# Minibinder variants against pyridoxine 5'-phosphate synthase

The target is pyridoxine 5'-phosphate synthase.

Target sequence: MKLGVNIDHIATLRNARGQDNPSILRALKVCEKAKVDTLTVHLREDRRHINDSDLKLLKKHSRLPINLEMALTDEMISISKRIKPNFICLVPEKRNEITTEGGLNLEKFQKIN

Starting binder sequence: QLAAASAEDIEIPVWKDPNAVFHVNLEVVEDENGEDVFVIRPAPDAAADGGKRRTVKVPKAALDHPFGHEEAAEALRLKRRKGNQ

Predicted structure:
């Protein structure tokens, strides 16, 4: 069994702060010191967590295999061919963001005809 | 409320597929001095992101100690290898 470390929430916090910390590269260094088997990032269509620049930076500097989680879309396929991560994991296509209720956003359609 | 009532009984799931990957999240919290500290938290199955968050009991030292991060990651790595059922 192998150990993968997802660093998406590092980017999420950085984005929420509107600053350059916490740094994605510092998170990478921590994972390299720990000798994890896979660095995992999810490039969402809305770039809520990591963005395209983050992915490029990780590919350039990482000594660890990169596992890219992505939806099966033309955009993400094109990005994966350019970035050439070591592994790709296809995730279900996302609609809207997950609600604070801890689940999928369920729409109410009672009055629609 | 963080992980686990009993850290010493943590079992990392044994995957029958030798290529199976067990995932955790690397996150940041602030310590009591306002400094950013890397912590490890359970992650949902990566293929099902957008689902429920799973809780995995891990040693408290692996979750909370910034200077023990390398040792905590090594401890998780060792338990993963020995957690065979």
């Amino acid at each position: 069994m192998k150990l993968g470390v997802n660093i998406d929430h590092i980017a999420t916090l950085r984005n929420a702060r509107g600053q350059d910390n916490p740094s994605i590269l510092r998170a990478l260094k921590v994972c390299e010191k720990a000798k994890v088997d896979t660095l995992t990032v999810h490039l969402r269509e809305d770039r809520r967590h990591i963005n395209d620049s983050d992915l490029k930076l990780l590919k350039k500097h990482s000594r660890l295999p990169i596992n890219l989680e992505m939806a099966l879309t033309d955009e993400m396929i094109s990005i994966s061919k350019r970035i050439k991560p070591n592994f790709i994991c296809l995730v279900p296509e996302k609609r809207n963001e997950i609600t604070t209720e801890g689940g999928l956003n369920l729409e109410k359609f009672q009055k629609i005809n | 409320q963080l992980a686990a009532a009993s850290a010493e009984d943590i079992e990392i799931p044994v995957w029958k597929d030798p290529n199976a990957v067990f995932h955790v999240n690397l996150e940041v919290v602030e310590d009591e001095n306002g400094e950013d500290v890397f912590v490890i938290r359970p992650a949902p199955d990566a293929a099902a992101d957008g689902g429920k968050r799973r809780t995995v009991k891990v040693p408290k030292a692996a979750l909370d100690h910034p200077f023990g991060h390398e040792e905590a990651a090594e401890a998780l790595r060792l338990k993963r290898r020995k957690g065979n059922q």

All structures here are computational predictions, and each effect is judged from the modelled interface rather than measured.

## 1. G83I

The predicted effect of G83I, near the end of the binder's helix, is positive. Glycine has no side chain and makes no lasting contact with the target, whereas isoleucine rests against target K2 and L3. The binder shifts, and its K79 also reaches target L3. The gain probably comes from covering that leucine and the aliphatic part of the neighbouring lysine with a branched hydrophobic group. This mutant becomes the template, the design on which further mutations are made and against which they are compared.

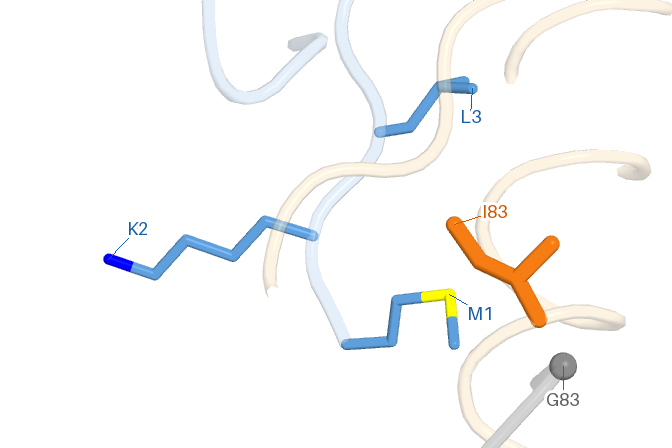
G83I beside target M1, K2 and L3, with the old side chain in gray, the new one in orange and the target's residues in blue. Here and below, any dashes link polar atoms that lie close in one sampled model; a bond that most other predictions lack is treated as absent in the text.

## 2. R80K

R80K, in the helix, is predicted to be neutral. The arginine lies against target L3, hydrogen-bonds to the backbone of target K35 and forms a salt bridge with target D37. Lysine keeps the positive charge but holds none of these contacts steadily. As the binder shifts, its V28 meets target I10, which may offset the loss, or the arginine's contacts may simply contribute little. The template keeps R80.

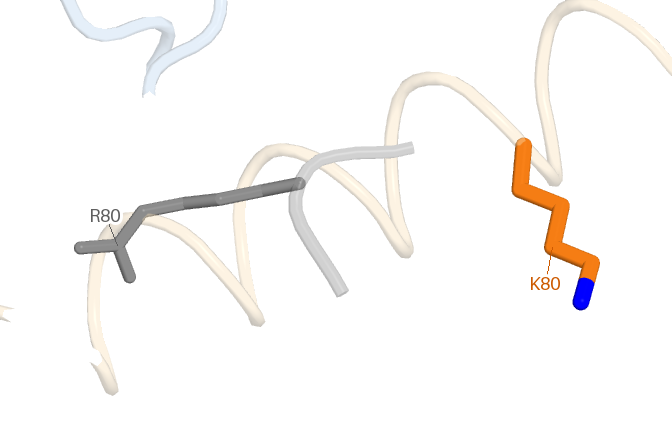
R80K, with no target residue near enough to be drawn.

## 3. L2K

L2K, in the binder's N-terminal loop, has no appreciable predicted effect. Neither the leucine nor the lysine stays in contact with the target, which is probably why a charge can replace a hydrophobic group here. Binder V28 again picks up target I10 in a shifted pose, without any net benefit. The template is unchanged.

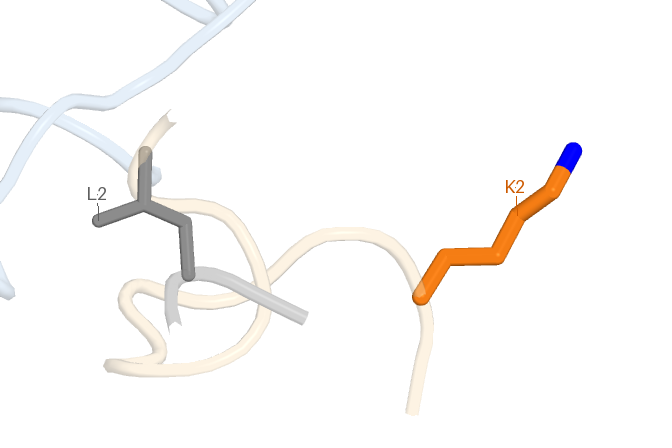
L2K on the binder, with no target residue in range.

## 4. W15Y

The predicted effect of W15Y, in the first strand, is neutral. Tryptophan leans on target F87, while the smaller tyrosine finds no regular partner. The pose moves, and binder V28 gains target I10. The aromatic contact with target F87 therefore looks dispensable, but the mutation is not carried forward.

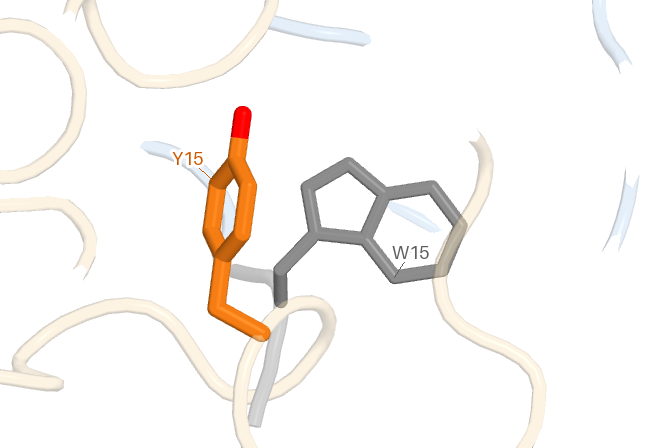
W15Y, with no part of the target close enough to show.

## 5. A4H

A4H places an imidazole ring in the N-terminal loop and is predicted to be neutral. Neither alanine nor histidine engages the target consistently. Elsewhere, the shifted binder gains a contact between its V28 and target I10 and loses one between its F38 and target R26. The loop appears to have room for a larger side chain but no use for it. The template retains A4.

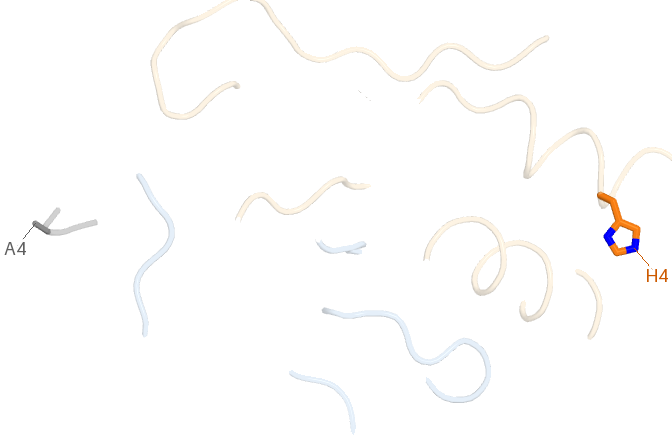
A4H, with no target residue within drawing distance.

## 6. A72S

A72S, in the helix, is predicted to be strongly deleterious. In the template the alanine only grazes target V30, yet with serine the binder can no longer be placed on the target with confidence. So light a contact does not explain so large an effect. Serine is more polar than alanine and less favourable in a helix, so it may disturb the helix or its packing within the binder. The mutation is dropped.

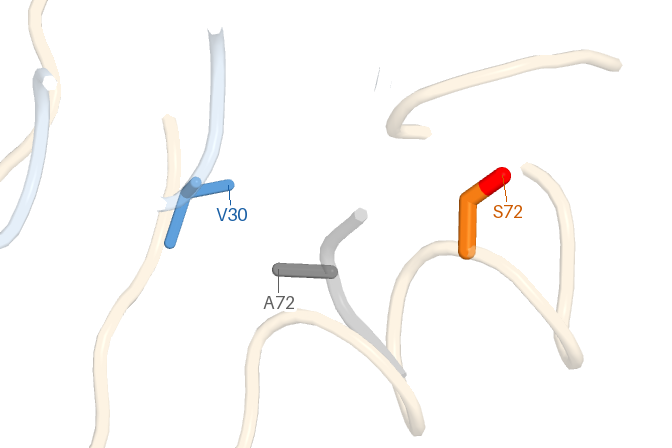
A72S next to target V30.

## 7. L76H

L76H, one helical turn further on, has a large negative predicted effect. The leucine nestles among target V5, A34 and V36, a hydrophobic patch where a target strand meets the end of a helix. The mutant has no reliable modelled pose. Histidine is flat and polar, so it probably fits this patch poorly and would bury nitrogen atoms without hydrogen-bond partners. L76 stays in the template.

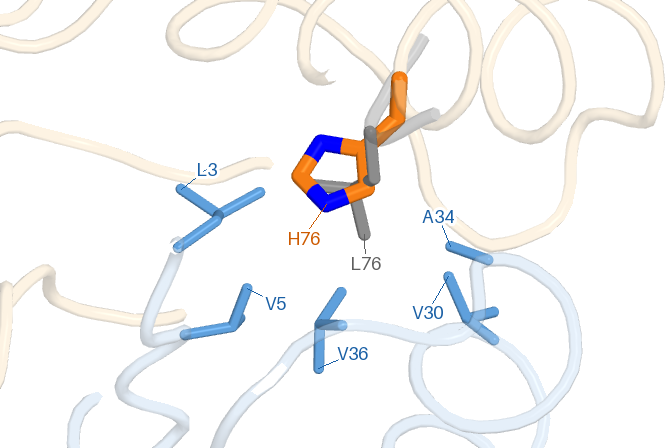
L76H among target L3, V5, V30, A34 and V36.

## 8. V24Y and E30Y

Together, V24Y and E30Y in the second strand are predicted to be highly deleterious. Binder V24 touches target L3 with its side chain, while its backbone hydrogen-bonds to target G4 and N6, as paired strands do in a β-sheet. Binder E30 forms a salt bridge with target R17.

With both tyrosines present, the binding mode is uncertain. A bulky ring at position 24 could push the paired strands apart, and tyrosine at position 30 lacks the charge that complements the arginine. This mutant cannot separate the two explanations, and neither mutation is kept.

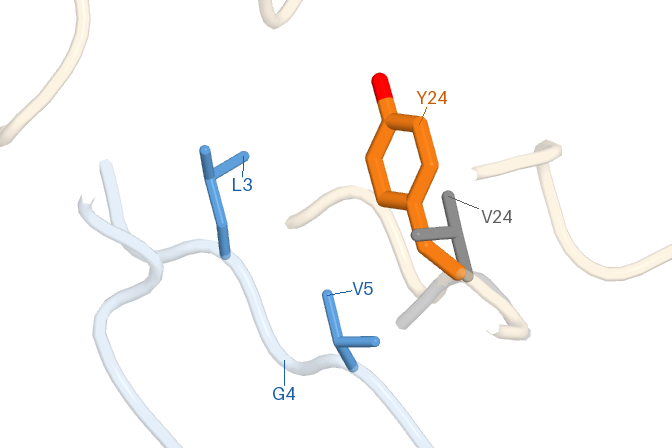
V24Y alongside target L3, G4 and V5.

## 9. I10E

I10E, in the binder's first strand, comes out neutral in the prediction. The isoleucine contacts target I77, whereas glutamate has no stable partner. The binder shifts so that its V28 gains target I10, while its L76, K79 and I83 lose their contacts with target V5, L3 and K2, respectively. The contacts do not explain why these losses cost so little. The template remains as it is.

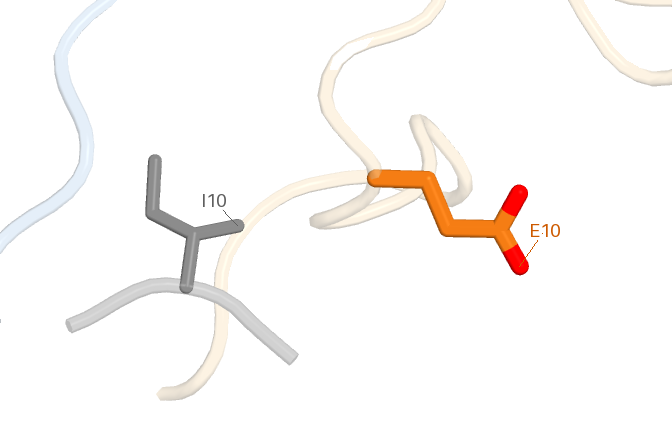
Binder mutation I10E, with no target residue close enough to appear.

## 10. A20L and E70F

The combination of A20L, in the loop before the second strand, and E70F, in the helix, has a strongly negative predicted effect. In the template, binder A20 makes a backbone hydrogen bond with target K2, and binder E70 lies along target K33 and forms a salt bridge with it.

No dependable pose emerges for the mutant. Phenylalanine cannot pair with the lysine's charge, and leucine may crowd the point where strand pairing begins. Either mutation or both could be responsible, and both are set aside.

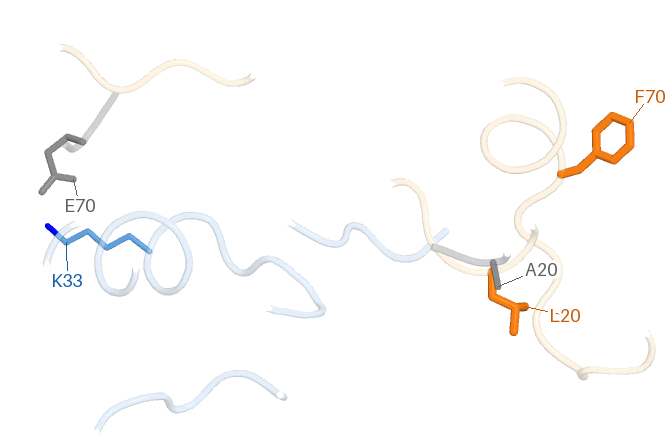
A20L and E70F, shown with target K33.

## 11. S6V and W15L

S6V in the N-terminal loop and W15L in the first strand are jointly predicted to be neutral. Binder S6 only brushes target I77, while valine settles against target L72. At position 15, the tryptophan's contact with target F87 gives way to a backbone hydrogen bond between the leucine and target I88. In the shifted pose, binder I10 gains target K81 and binder L76 loses target V5. This part of the binder seems able to exchange partners with little consequence. The template takes neither mutation.

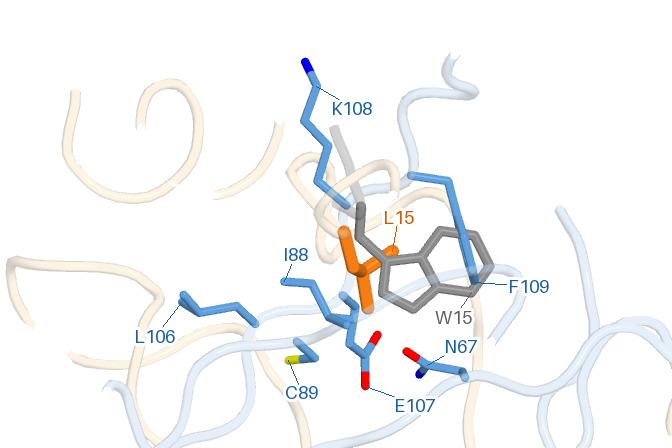
W15L with nearby target residues, including N67, I88, C89 and F109.

## 12. Q1K and A73R

Q1K at the N-terminus, paired with A73R in the helix, is predicted to be deleterious. Position 1 has no persistent target contact in either design. Binder A73 sits against target K33, but arginine only skims target K33 and A34. The pose shifts, bringing binder F22 onto target L3 and binder V24 onto target V5. Meanwhile, binder H23 loses its packing against target G4 and T40 and its hydrogen bond to the threonine.

A long, positive side chain beside target K33 and K35 is a plausible cause, through crowding or repulsion, although A73R is not tested alone. The template is unchanged.

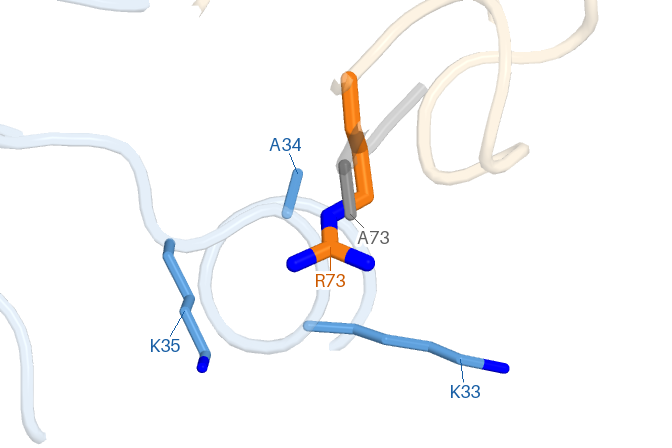
A73R facing target K33, A34 and K35.

## 13. V24D

For V24D, the predicted effect is large and negative. The valine covers target L3 and pairs through its backbone with target G4 and N6, whereas the aspartate mutant has no well-defined position on the target. Aspartate is a poor strand former and would put a charge against a leucine. Together with mutant 8, this suggests that the site needs a compact hydrophobic residue suited to a β-strand. The template keeps V24.

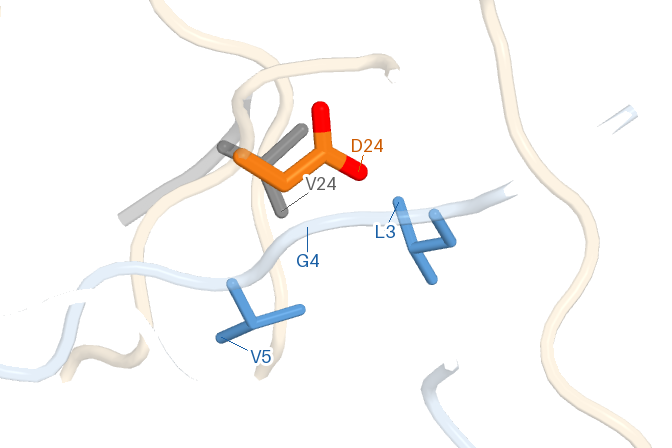
V24D beside target L3, G4 and V5.

## 14. E70P

E70P is predicted to be severely deleterious. It removes the glutamate that packs against target K33 and pairs with its charge, and the complex can no longer be modelled convincingly. Both mutants that replace E70 fare badly, which is consistent with a useful salt bridge. However, proline also lacks the backbone NH used in helical hydrogen bonding, so damage to the helix may matter as much as the lost charge. E70 is retained.

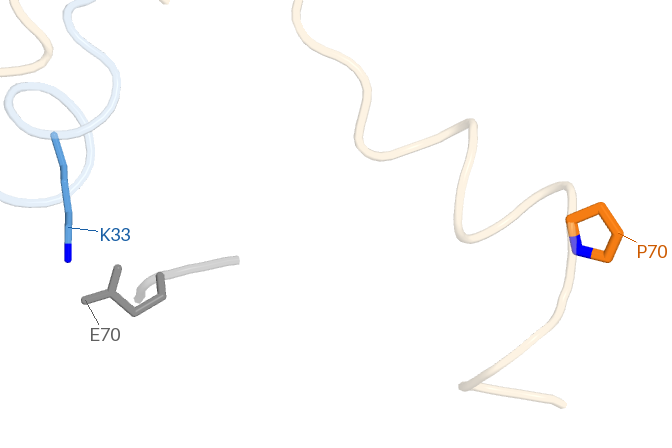
E70P near target K33.

## 15. L26V

L26V, in the second strand, has a strongly negative predicted effect. The leucine makes a backbone hydrogen bond with target N6 and extends its side chain to target I7, A27 and V30. With valine, the binder's placement becomes unreliable. Valine is hydrophobic and well suited to strands, so the likely problem is shape: it is one carbon shorter, branches closer to the backbone and may not reach across to the target helix. The mutation is not adopted.

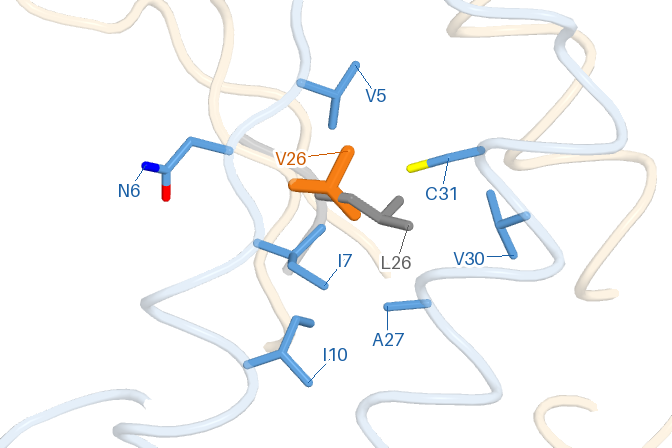
L26V surrounded by target V5, N6, I7, I10, A27, V30 and C31.

## 16. W15P and H69D

W15P in the first strand, combined with H69D in the helix, is predicted to be strongly beneficial. Binder H69 contacts only target V30. Aspartate keeps that contact and also meets target R26, forming a salt bridge with it. At position 15, the tryptophan's contact with target F87 is replaced by proline lying against target M1. The binder shifts, so that its V14 also reaches target M1 and its A73 touches target V30.

The aspartate plausibly complements the positive charge on the target helix, while the proline and valine offer an apolar surface to the N-terminal methionine. Tyrosine and leucine at position 15 come with no gain, but proline shapes the backbone differently, so neither mutation can take sole credit. Both join G83I in the new template.

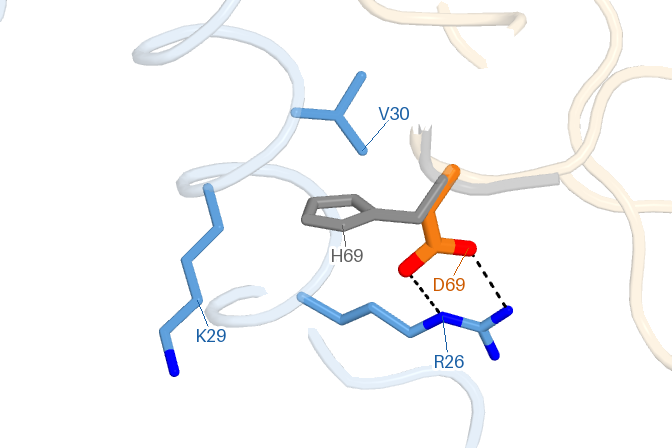
H69D with target R26, K29 and V30.

## 17. K79I

The predicted effect of K79I, in the helix, is positive. Both lysine and isoleucine lie against target L3, but isoleucine offers a wholly hydrophobic side chain, which probably suits the leucine better. Elsewhere, binder N84 gains target M1, binder A73 exchanges target V30 for A34, and binder R80 loses its hydrogen bond to the backbone of target K35. These rearrangements may also contribute. K79I is added to the template.

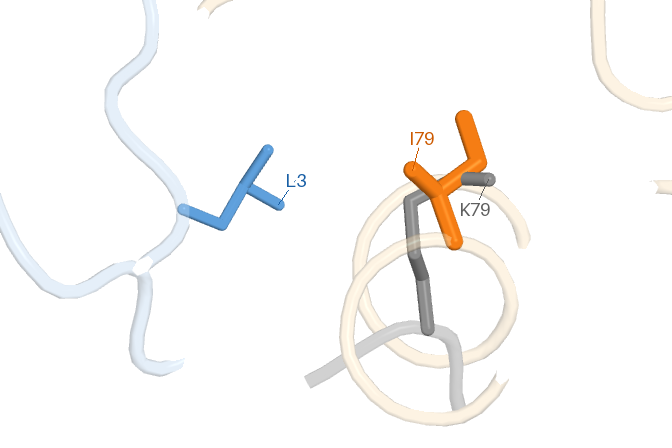
K79I against target L3.

## Final design and target preferences

The best design overall carries W15P, H69D, K79I and G83I. Their combined predicted effect relative to the starting binder is strongly positive, and the interface is modelled with confidence.

Final binder sequence: QLAAASAEDIEIPVPKDPNAVFHVNLEVVEDENGEDVFVIRPAPDAAADGGKRRTVKVPKAALDHPFGDEEAAEALRLIRRKINQ

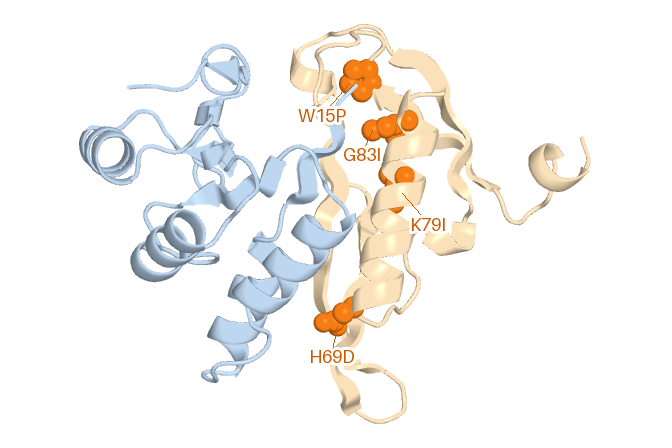
The whole final complex, with the target in pale blue, the binder in pale orange and the side chains that differ from the start as orange spheres.

The predictions favor a binder whose A20, F22, V24 and L26 pair through their backbones with target K2, G4 and N6. Hydrophobic side chains of the appropriate shape support this pairing: a compact valine at 24, a leucine at 26 that reaches target I7, A27 and V30, and a leucine at 76 for target V5, A34 and V36. Isoleucines at binder positions 79 and 83 each help, apparently by covering target L3.

Around this core, the favored design sets acidic residues against the target's basic ones, with binder D69 at target R26, E70 at K33, and E30 and D36 at R17, although no mutant cleanly isolates the value of these salt bridges. Alanine is the preferred residue among those tried at binder positions 72 and 73, while the N-terminal loop appears tolerant of change.

The predictions argue against charge, and probably bulk, at binder position 24, a shorter side chain at 26, proline at 70, polar residues at 72 or 76, and possibly a long basic residue at 73.